Biochemist: The target is a sulfotransferase domain-containing protein from a Gammaproteobacteria bacterium: MFETLKEFNNIVISGPQRSGTRIAARIVVEDAKKIYIDEKDLNYHDFRLLEWYLDRGNVVIQCPGLCHLLHRITTSSTLIIMTIRPIEEILASEVRCWNDQSKLIELYKYGYSNGVISRIKYDFWNNHQKPILNERAREINYQSLERHPLFIKDRKNFRWDQTQ

The starting nanobody, numbered sequentially, is: QVQLQESGGGLVQAGGSLRLSCAASGNTEDIIVMGWYRQAPGKEREFVAAIIDGRSKYYADSVKGRFTISRDNAKNTVYLQMNSLKPEDTAVYYCASIFDGYWGQGTQVTVSS

Folding the sequences together gives this model.
Amino acid sequence: MFETLKEFNNIVISGPQRSGTRIAARIVVEDAKKIYIDEKDLNYHDFRLLEWYLDRGNVVIQCPGLCHLLHRITTSSTLIIMTIRPIEEILASEVRCWNDQSKLIELYKYGYSNGVISRIKYDFWNNHQKPILNERAREINYQSLERHPLFIKDRKNFRWDQTQ
Amino acid sequence: QVQLQESGGGLVQAGGSLRLSCAASGNTEDIIVMGWYRQAPGKEREFVAAIIDGRSKYYADSVKGRFTISRDNAKNTVYLQMNSLKPEDTAVYYCASIFDGYWGQGTQVTVSS
Repeated sequence: MFETLKEFNNIVISGPQRSGTRIAARIVVEDAKKIYIDEKDLNYHDFRLLEWYLDRGNVVIQCPGLCHLLHRITTSSTLIIMTIRPIEEILASEVRCWNDQSKLIELYKYGYSNGVISRIKYDFWNNHQKPILNERAREINYQSLERHPLFIKDRKNFRWDQTQ
Repeated sequence: QVQLQESGGGLVQAGGSLRLSCAASGNTEDIIVMGWYRQAPGKEREFVAAIIDGRSKYYADSVKGRFTISRDNAKNTVYLQMNSLKPEDTAVYYCASIFDGYWGQGTQVTVSS
């Protein structure tokens, strides 16, 4: 992965909400030595802002709110990484957010879905987006991140990691 | 900007059928997933069904086998055929462009016993 990251000007990291896109992006930024663009810098779902940052280059972008539009990214030298997390783990994370204020945002937007929305996002990735992206598509398994020093440090410092 | 307009709601006896329609207008080129949610009084809004590009269909467990979602991409219209209706299907049904967060105004479905 490290050598592959250096071959691309840009790296986009996305996935369903609660699939670990933020921590994956922080790990990738550390390895790639590129400028980090957070989802809030995109107003969470502004695809035009995403394109704007990609055109400037040398970025790692974390954008879970755009995980259904990744196949529309045409900017050259851009690697696209989907975070893969078991649906049951995403649901457990959503339940923890339900007990905190951040759950209100997701409930308001999607309502109760019992994991169906995340299943739809992964199905769309696998059946539509990944075939279009071809060699630009990569996947990171959330469980593979658990041994990384930044993952361990982030857990100790932030309870809100459960909200990502 | 996308506008969603539901129609076809009403009163029906248990065991009956209704067909809901949702017409999308405006900048519809980016709509990938259309679907239906419902909200009964005093309950949280819940997922009912979704469709991607007229091919892949998804249903809540409580409606599988009774409800069928379909889409006419040329008309940007999504349909929900609701068969074998039960009193617990009583709710306001909302059309949604799920990934984009656009919602219709809702249509009332009432199933009498």

Structural biologist: Every structure and change in binding here is a prediction, not a measurement.

Biochemist: The binder's Glu29 in CDR1 grazes target Arg72, and its Phe99 in CDR3 rests against target His68, Ile120 and Lys121. How would E29R with F99I change engagement?

Structural biologist: Predicted engagement weakens. Arg29 hydrogen-bonds to Arg72 through backbone but approaches the target's like-charged Arg48, while Ile99 misses Ile120. Repulsion or thinner packing could be responsible.

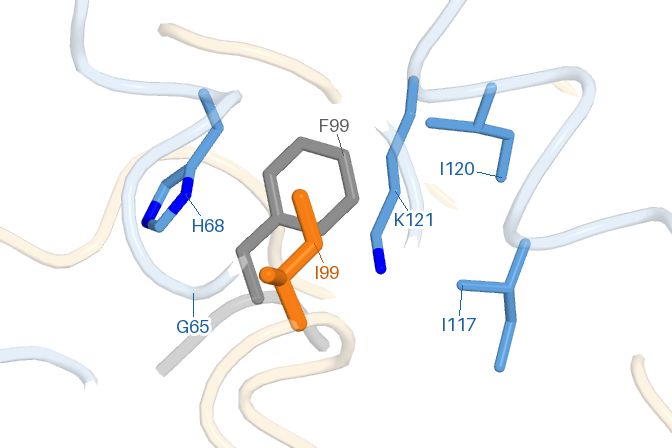
F99I near target His68, Ile120 and Lys121, with the old side chain gray, the new orange and target residues blue. In every panel, a dashed line is a polar contact in that particular model; a bond that most other predictions lack is treated as absent in the text.

Biochemist: What is the net effect of E29D plus I52V, D53G and Y58F in CDR2?

Structural biologist: Ile52 contacts target Ile120 and Phe124, Tyr58 meets Ile120 and hydrogen-bonds to Asp123, and both acids are peripheral. The prediction is little net change, so the starting design stays. Val52 loses Ile120, but Phe58 adds target Arg119, and binder Ser56 now hydrogen-bonds to Asp123, perhaps compensating.

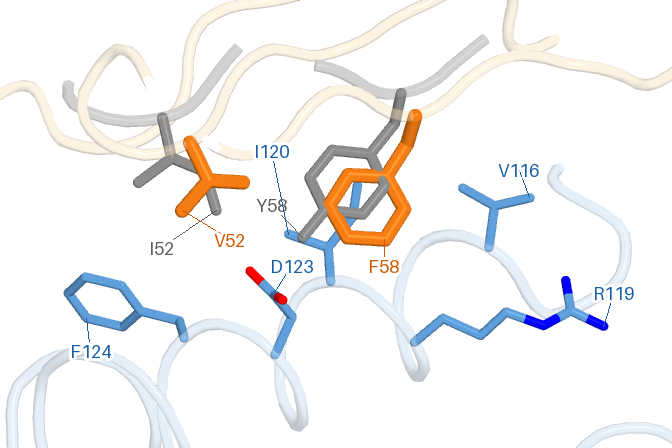
Y58F and I52V beside target Arg119, Ile120, Asp123 and Phe124.

Biochemist: Would I32S, D53E, Y58I and G101E hurt the binder's grip?

Structural biologist: Ile32 in CDR1 lies against target His68 and Phe124, Tyr58 holds Asp123, and the others contribute little contact. Yes, predicted binding drops sharply, with no reliable placement. Shrinking two packing side chains may be the cause.

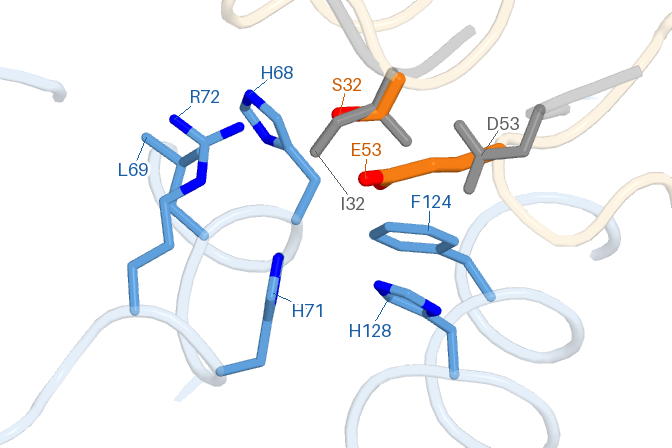
I32S and D53E near target His68, Arg72 and Phe124.

Biochemist: Could I32Y, I52E, S56F and D100N give a tighter hold?

Structural biologist: Both isoleucines touch target Phe124, Ser56 has no steady partner, and Asp100 brushes target His68. Yes, the modelled hold tightens, making this mutant the current lead. Tyr32 packs against Phe124 and hydrogen-bonds to target His71, Phe56 reaches target Asn127, and Asn100 hydrogen-bonds to His68. Glu52 keeps only Phe124. Added aromatic surface and hydrogen bonds plausibly help together.

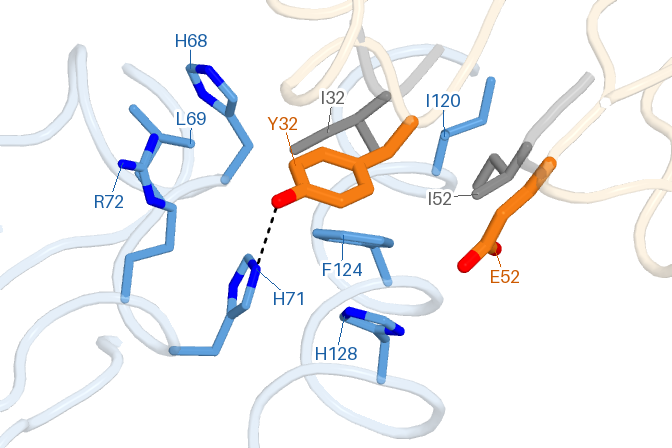
I32Y and I52E among target His71, Ile120 and Phe124.

Biochemist: Glu52 touches target Phe124, while Phe99 spans His68, Ile120, Lys121 and Phe124. How would E52I with F99L alter engagement?

Structural biologist: It is predicted to weaken. Ile52 regains Ile120, but Leu99 loses Ile120 and Phe124, and Asn100's hydrogen bond disappears. Like isoleucine, leucine seems to cover less than the ring.

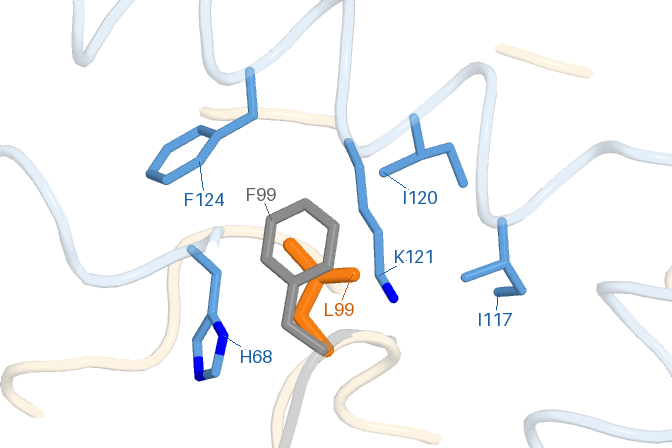
F99L beside target His68, Ile120, Lys121 and Phe124.

Biochemist: What is the net result of D30L, Y58F, I98A and N100R?

Structural biologist: Asp30 forms a salt bridge with target Arg72, Ile98 contacts target Ile117, and Tyr58 and Asn100 supply hydrogen bonds. A large loss is predicted, without a dependable pose. Stripping several polar contacts together may be too much.

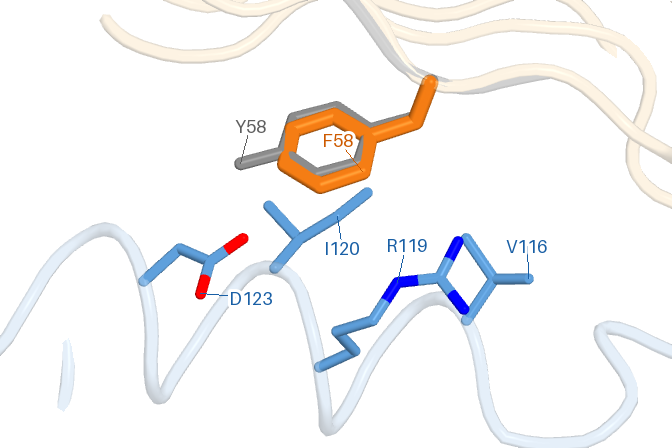
Y58F, overlaid on the earlier pose, near target Ile120 and Asp123.

Biochemist: Would Y32R, V33G, I98E and F99Y loosen the grip?

Structural biologist: Those binder residues cover target His71, Ile120, Ile117 and Lys121, among others. Yes, severely, in the prediction. No trustworthy pose emerges, so I can only suspect that charges and glycine suit this largely hydrophobic surface poorly.

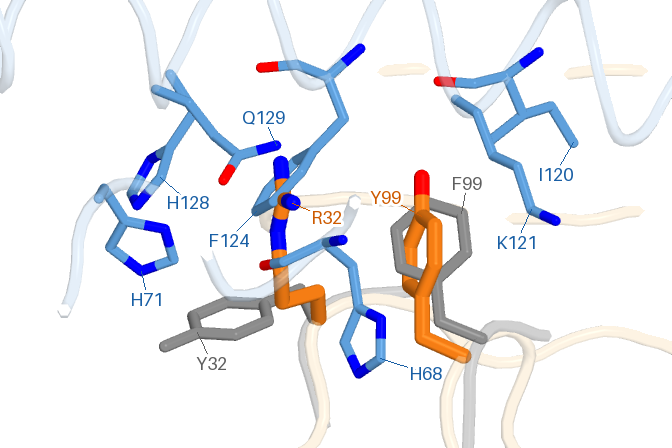
F99Y and Y32R, overlaid on the earlier pose, near target His68, His71 and Phe124.

Biochemist: Could D30L, Y32I, F56N and F99A tighten the hold?

Structural biologist: Asp30 pairs with target Arg72, and the rings reach target His71, Asn127 and Ile120, respectively. No, the expected hold is far looser, and the binder's position is uncertain. Losing the rings probably removes much of the packing.

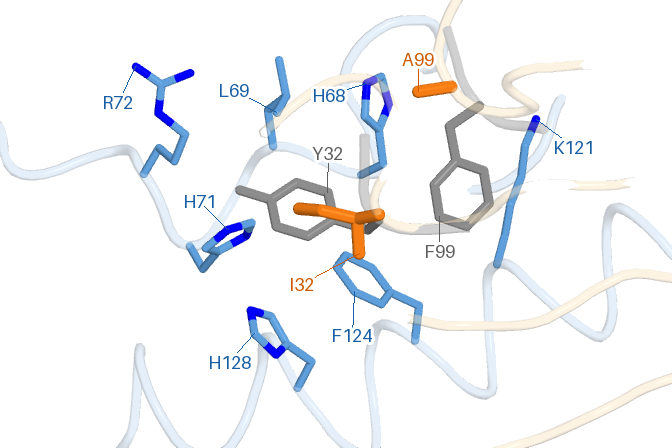
Y32I and F99A, overlaid on the earlier pose, near target His68, His71 and Phe124.

Biochemist: Asp30 touches target Leu69 as well as Arg72, and Phe56 leans on target Asn127. How would D30L with F56Y affect engagement?

Structural biologist: Computed engagement falls steeply. The pose shifts, and although Tyr56 retains Asn127, Leu30 scarcely reaches Arg72. Leucine can form neither a salt bridge nor a side-chain hydrogen bond, which makes it the likelier culprit.

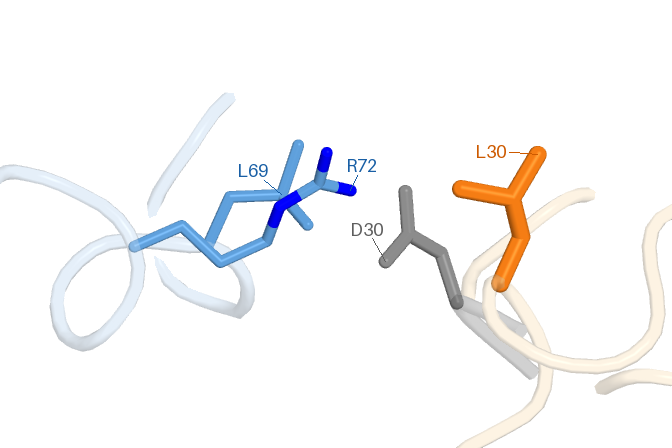
D30L beside target Leu69 and Arg72.

Biochemist: Tyr32 engages target His71 and Phe124, and Phe56 still meets Asn127. What is the net effect of Y32D with F56L?

Structural biologist: A large predicted loss. The binder moves, both new side chains barely reach the target, and Ile98 leaves target Ile117. Both positions may need a ring's reach.

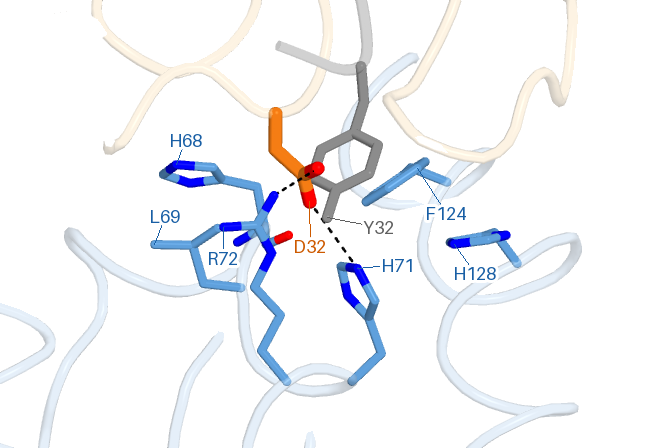
Y32D near target His68, Leu69, His71 and Phe124.

Biochemist: Thr28 in CDR1 has no steady contact, and Glu52 rests on target Phe124. Would T28I with E52I hurt the grip?

Structural biologist: No, the predicted grip improves, and this becomes the current lead. Ile52 stays on Phe124, probably a better match for a nonpolar side chain. The pose shifts: binder Glu29 meets target Phe47 and Leu69, and Asp30 trades its salt bridge for a hydrogen bond to target His45. Ile28 has no steady partner, so contacts don't explain its role.

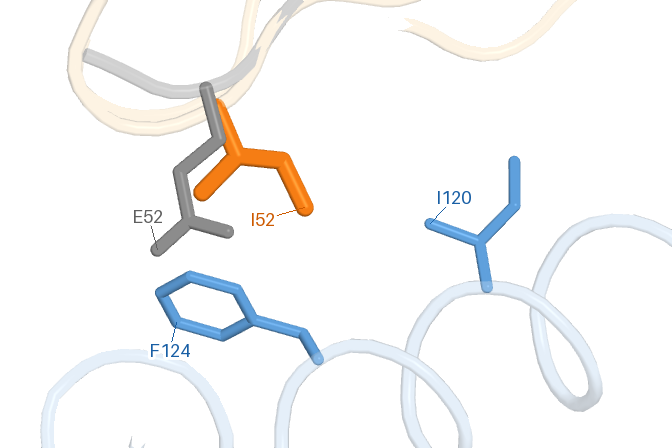
E52I near target Ile120 and Phe124, with the old binder overlaid on the new pose.

Biochemist: Could I52K, D53N, R55H and F56Q strengthen the hold?

Structural biologist: Ile52 and Phe56 now share target Phe124, Phe56 also covers target His128, Arg55 skims it, and Asp53 is free. No, modelled binding is much weaker, with no credible pose. Polar replacements likely spoil the packing around Phe124.

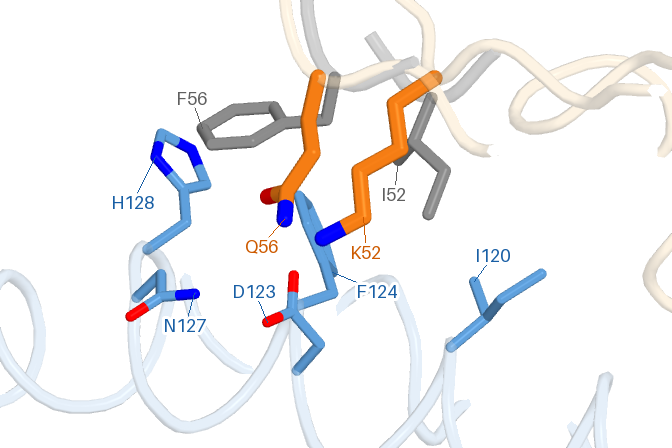
I52K and F56Q, overlaid on the earlier pose, near target Phe124 and His128.

Biochemist: How would I28K, Y32L, D53E and F99R change engagement?

Structural biologist: Tyr32 and Phe99 flank target His68, while the others lack steady partners. Predicted engagement weakens greatly, and placement is unreliable. Both rings go, and arginine may be unwelcome near target Lys121.

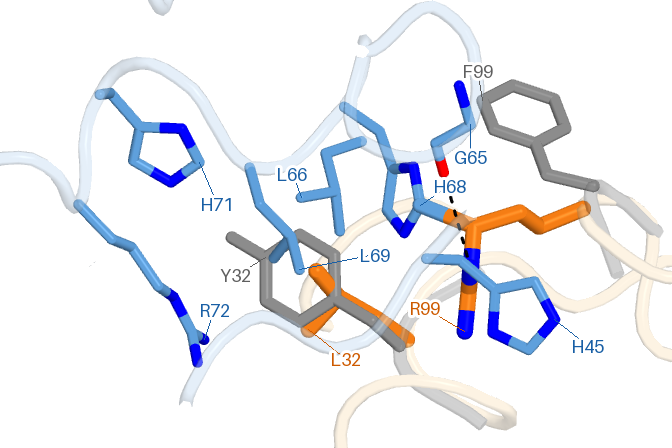
F99R and Y32L near target His68, Leu69 and His71.

Biochemist: What is the net outcome of E29Y, D30S, Y32K and N100E?

Structural biologist: Glu29 contacts target Phe47, Asp30 and Tyr32 hydrogen-bond to target His45 and His71, and Asn100 is marginal. The prediction is a heavy loss. In a shifted pose, Tyr29 meets target Arg48 and Ser30 bonds to His45's backbone. Lys32 loses His71 and approaches target Arg72, where repulsion may outweigh a new salt bridge from binder Asp53.

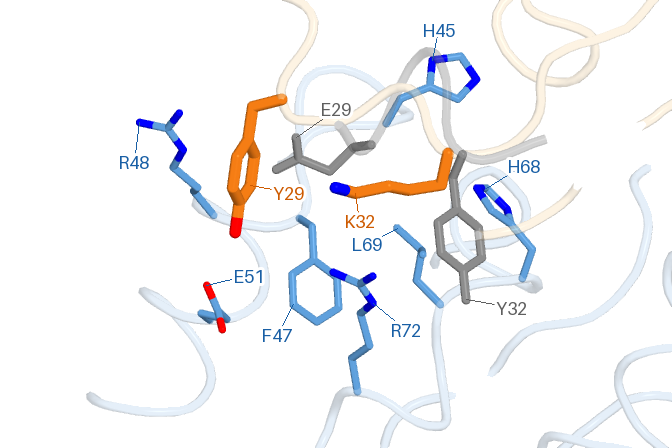
Y32K and E29Y near target Phe47, Arg48, Leu69 and Arg72.

Biochemist: Ile28 lacks a steady contact, and Phe56 covers target Phe124 and His128. Would I28T with F56Y hurt the grip?

Structural biologist: Yes, predicted binding weakens. Tyr56 keeps both partners, but the pose shifts. Binder Glu29 and Asp53 gain salt bridges to target Arg48 and Arg72, while the CDR1 contacts with target Phe47 and His45 vanish. Ile28 may help position that loop, though neither substitution is isolated.

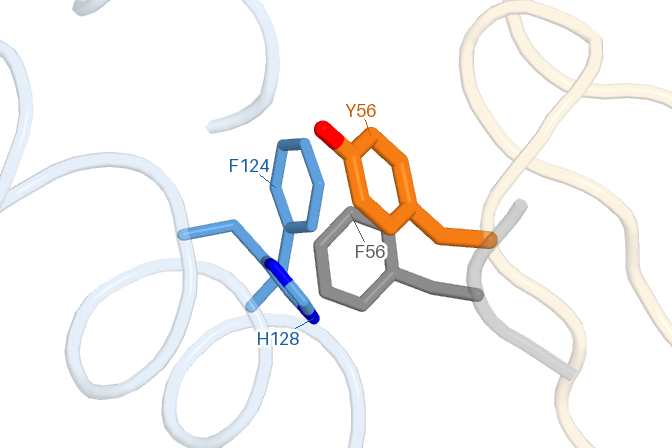
F56Y beside target Phe124 and His128.

Biochemist: Which design comes out best overall?

Structural biologist: The current lead, carrying T28I, I32Y, S56F and D100N. It is predicted to bind far better than the start, with moderate confidence in the interface: QVQLQESGGGLVQAGGSLRLSCAASGNIEDIYVMGWYRQAPGKEREFVAAIIDGRFKYYADSVKGRFTISRDNAKNTVYLQMNSLKPEDTAVYYCASIFNGYWGQGTQVTVSS

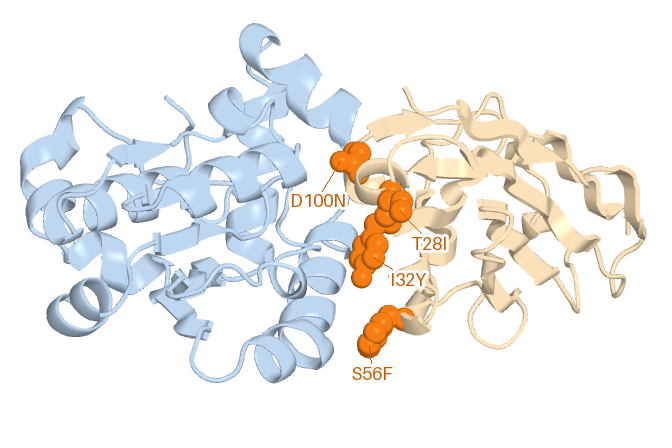
The final complex, target pale blue and binder pale orange, with side chains differing from the start as orange spheres.

Biochemist: What does this target want from a binder?

Structural biologist: The predictions favor aromatic and hydrophobic cover of its helices. That means binder Phe99 against target His68, Ile117, Ile120 and Lys121, Ile98 against Ile117, and Ile52 and Phe56 against Phe124, with framework Phe47 on target Val116 and Ile120. Binder Tyr32 and Tyr58 combine packing with hydrogen bonds to target His71 and Asp123. At the edge, they favor Asp30 for polar contact and retaining Ile28.

They disfavor replacing the rings at 32, 56 and 99 with smaller or charged side chains, leucine at 30, and positive charge near target Arg48 or Arg72. Extra salt bridges don't guarantee a predicted gain. Since every mutant combines substitutions, each single-position preference remains an inference.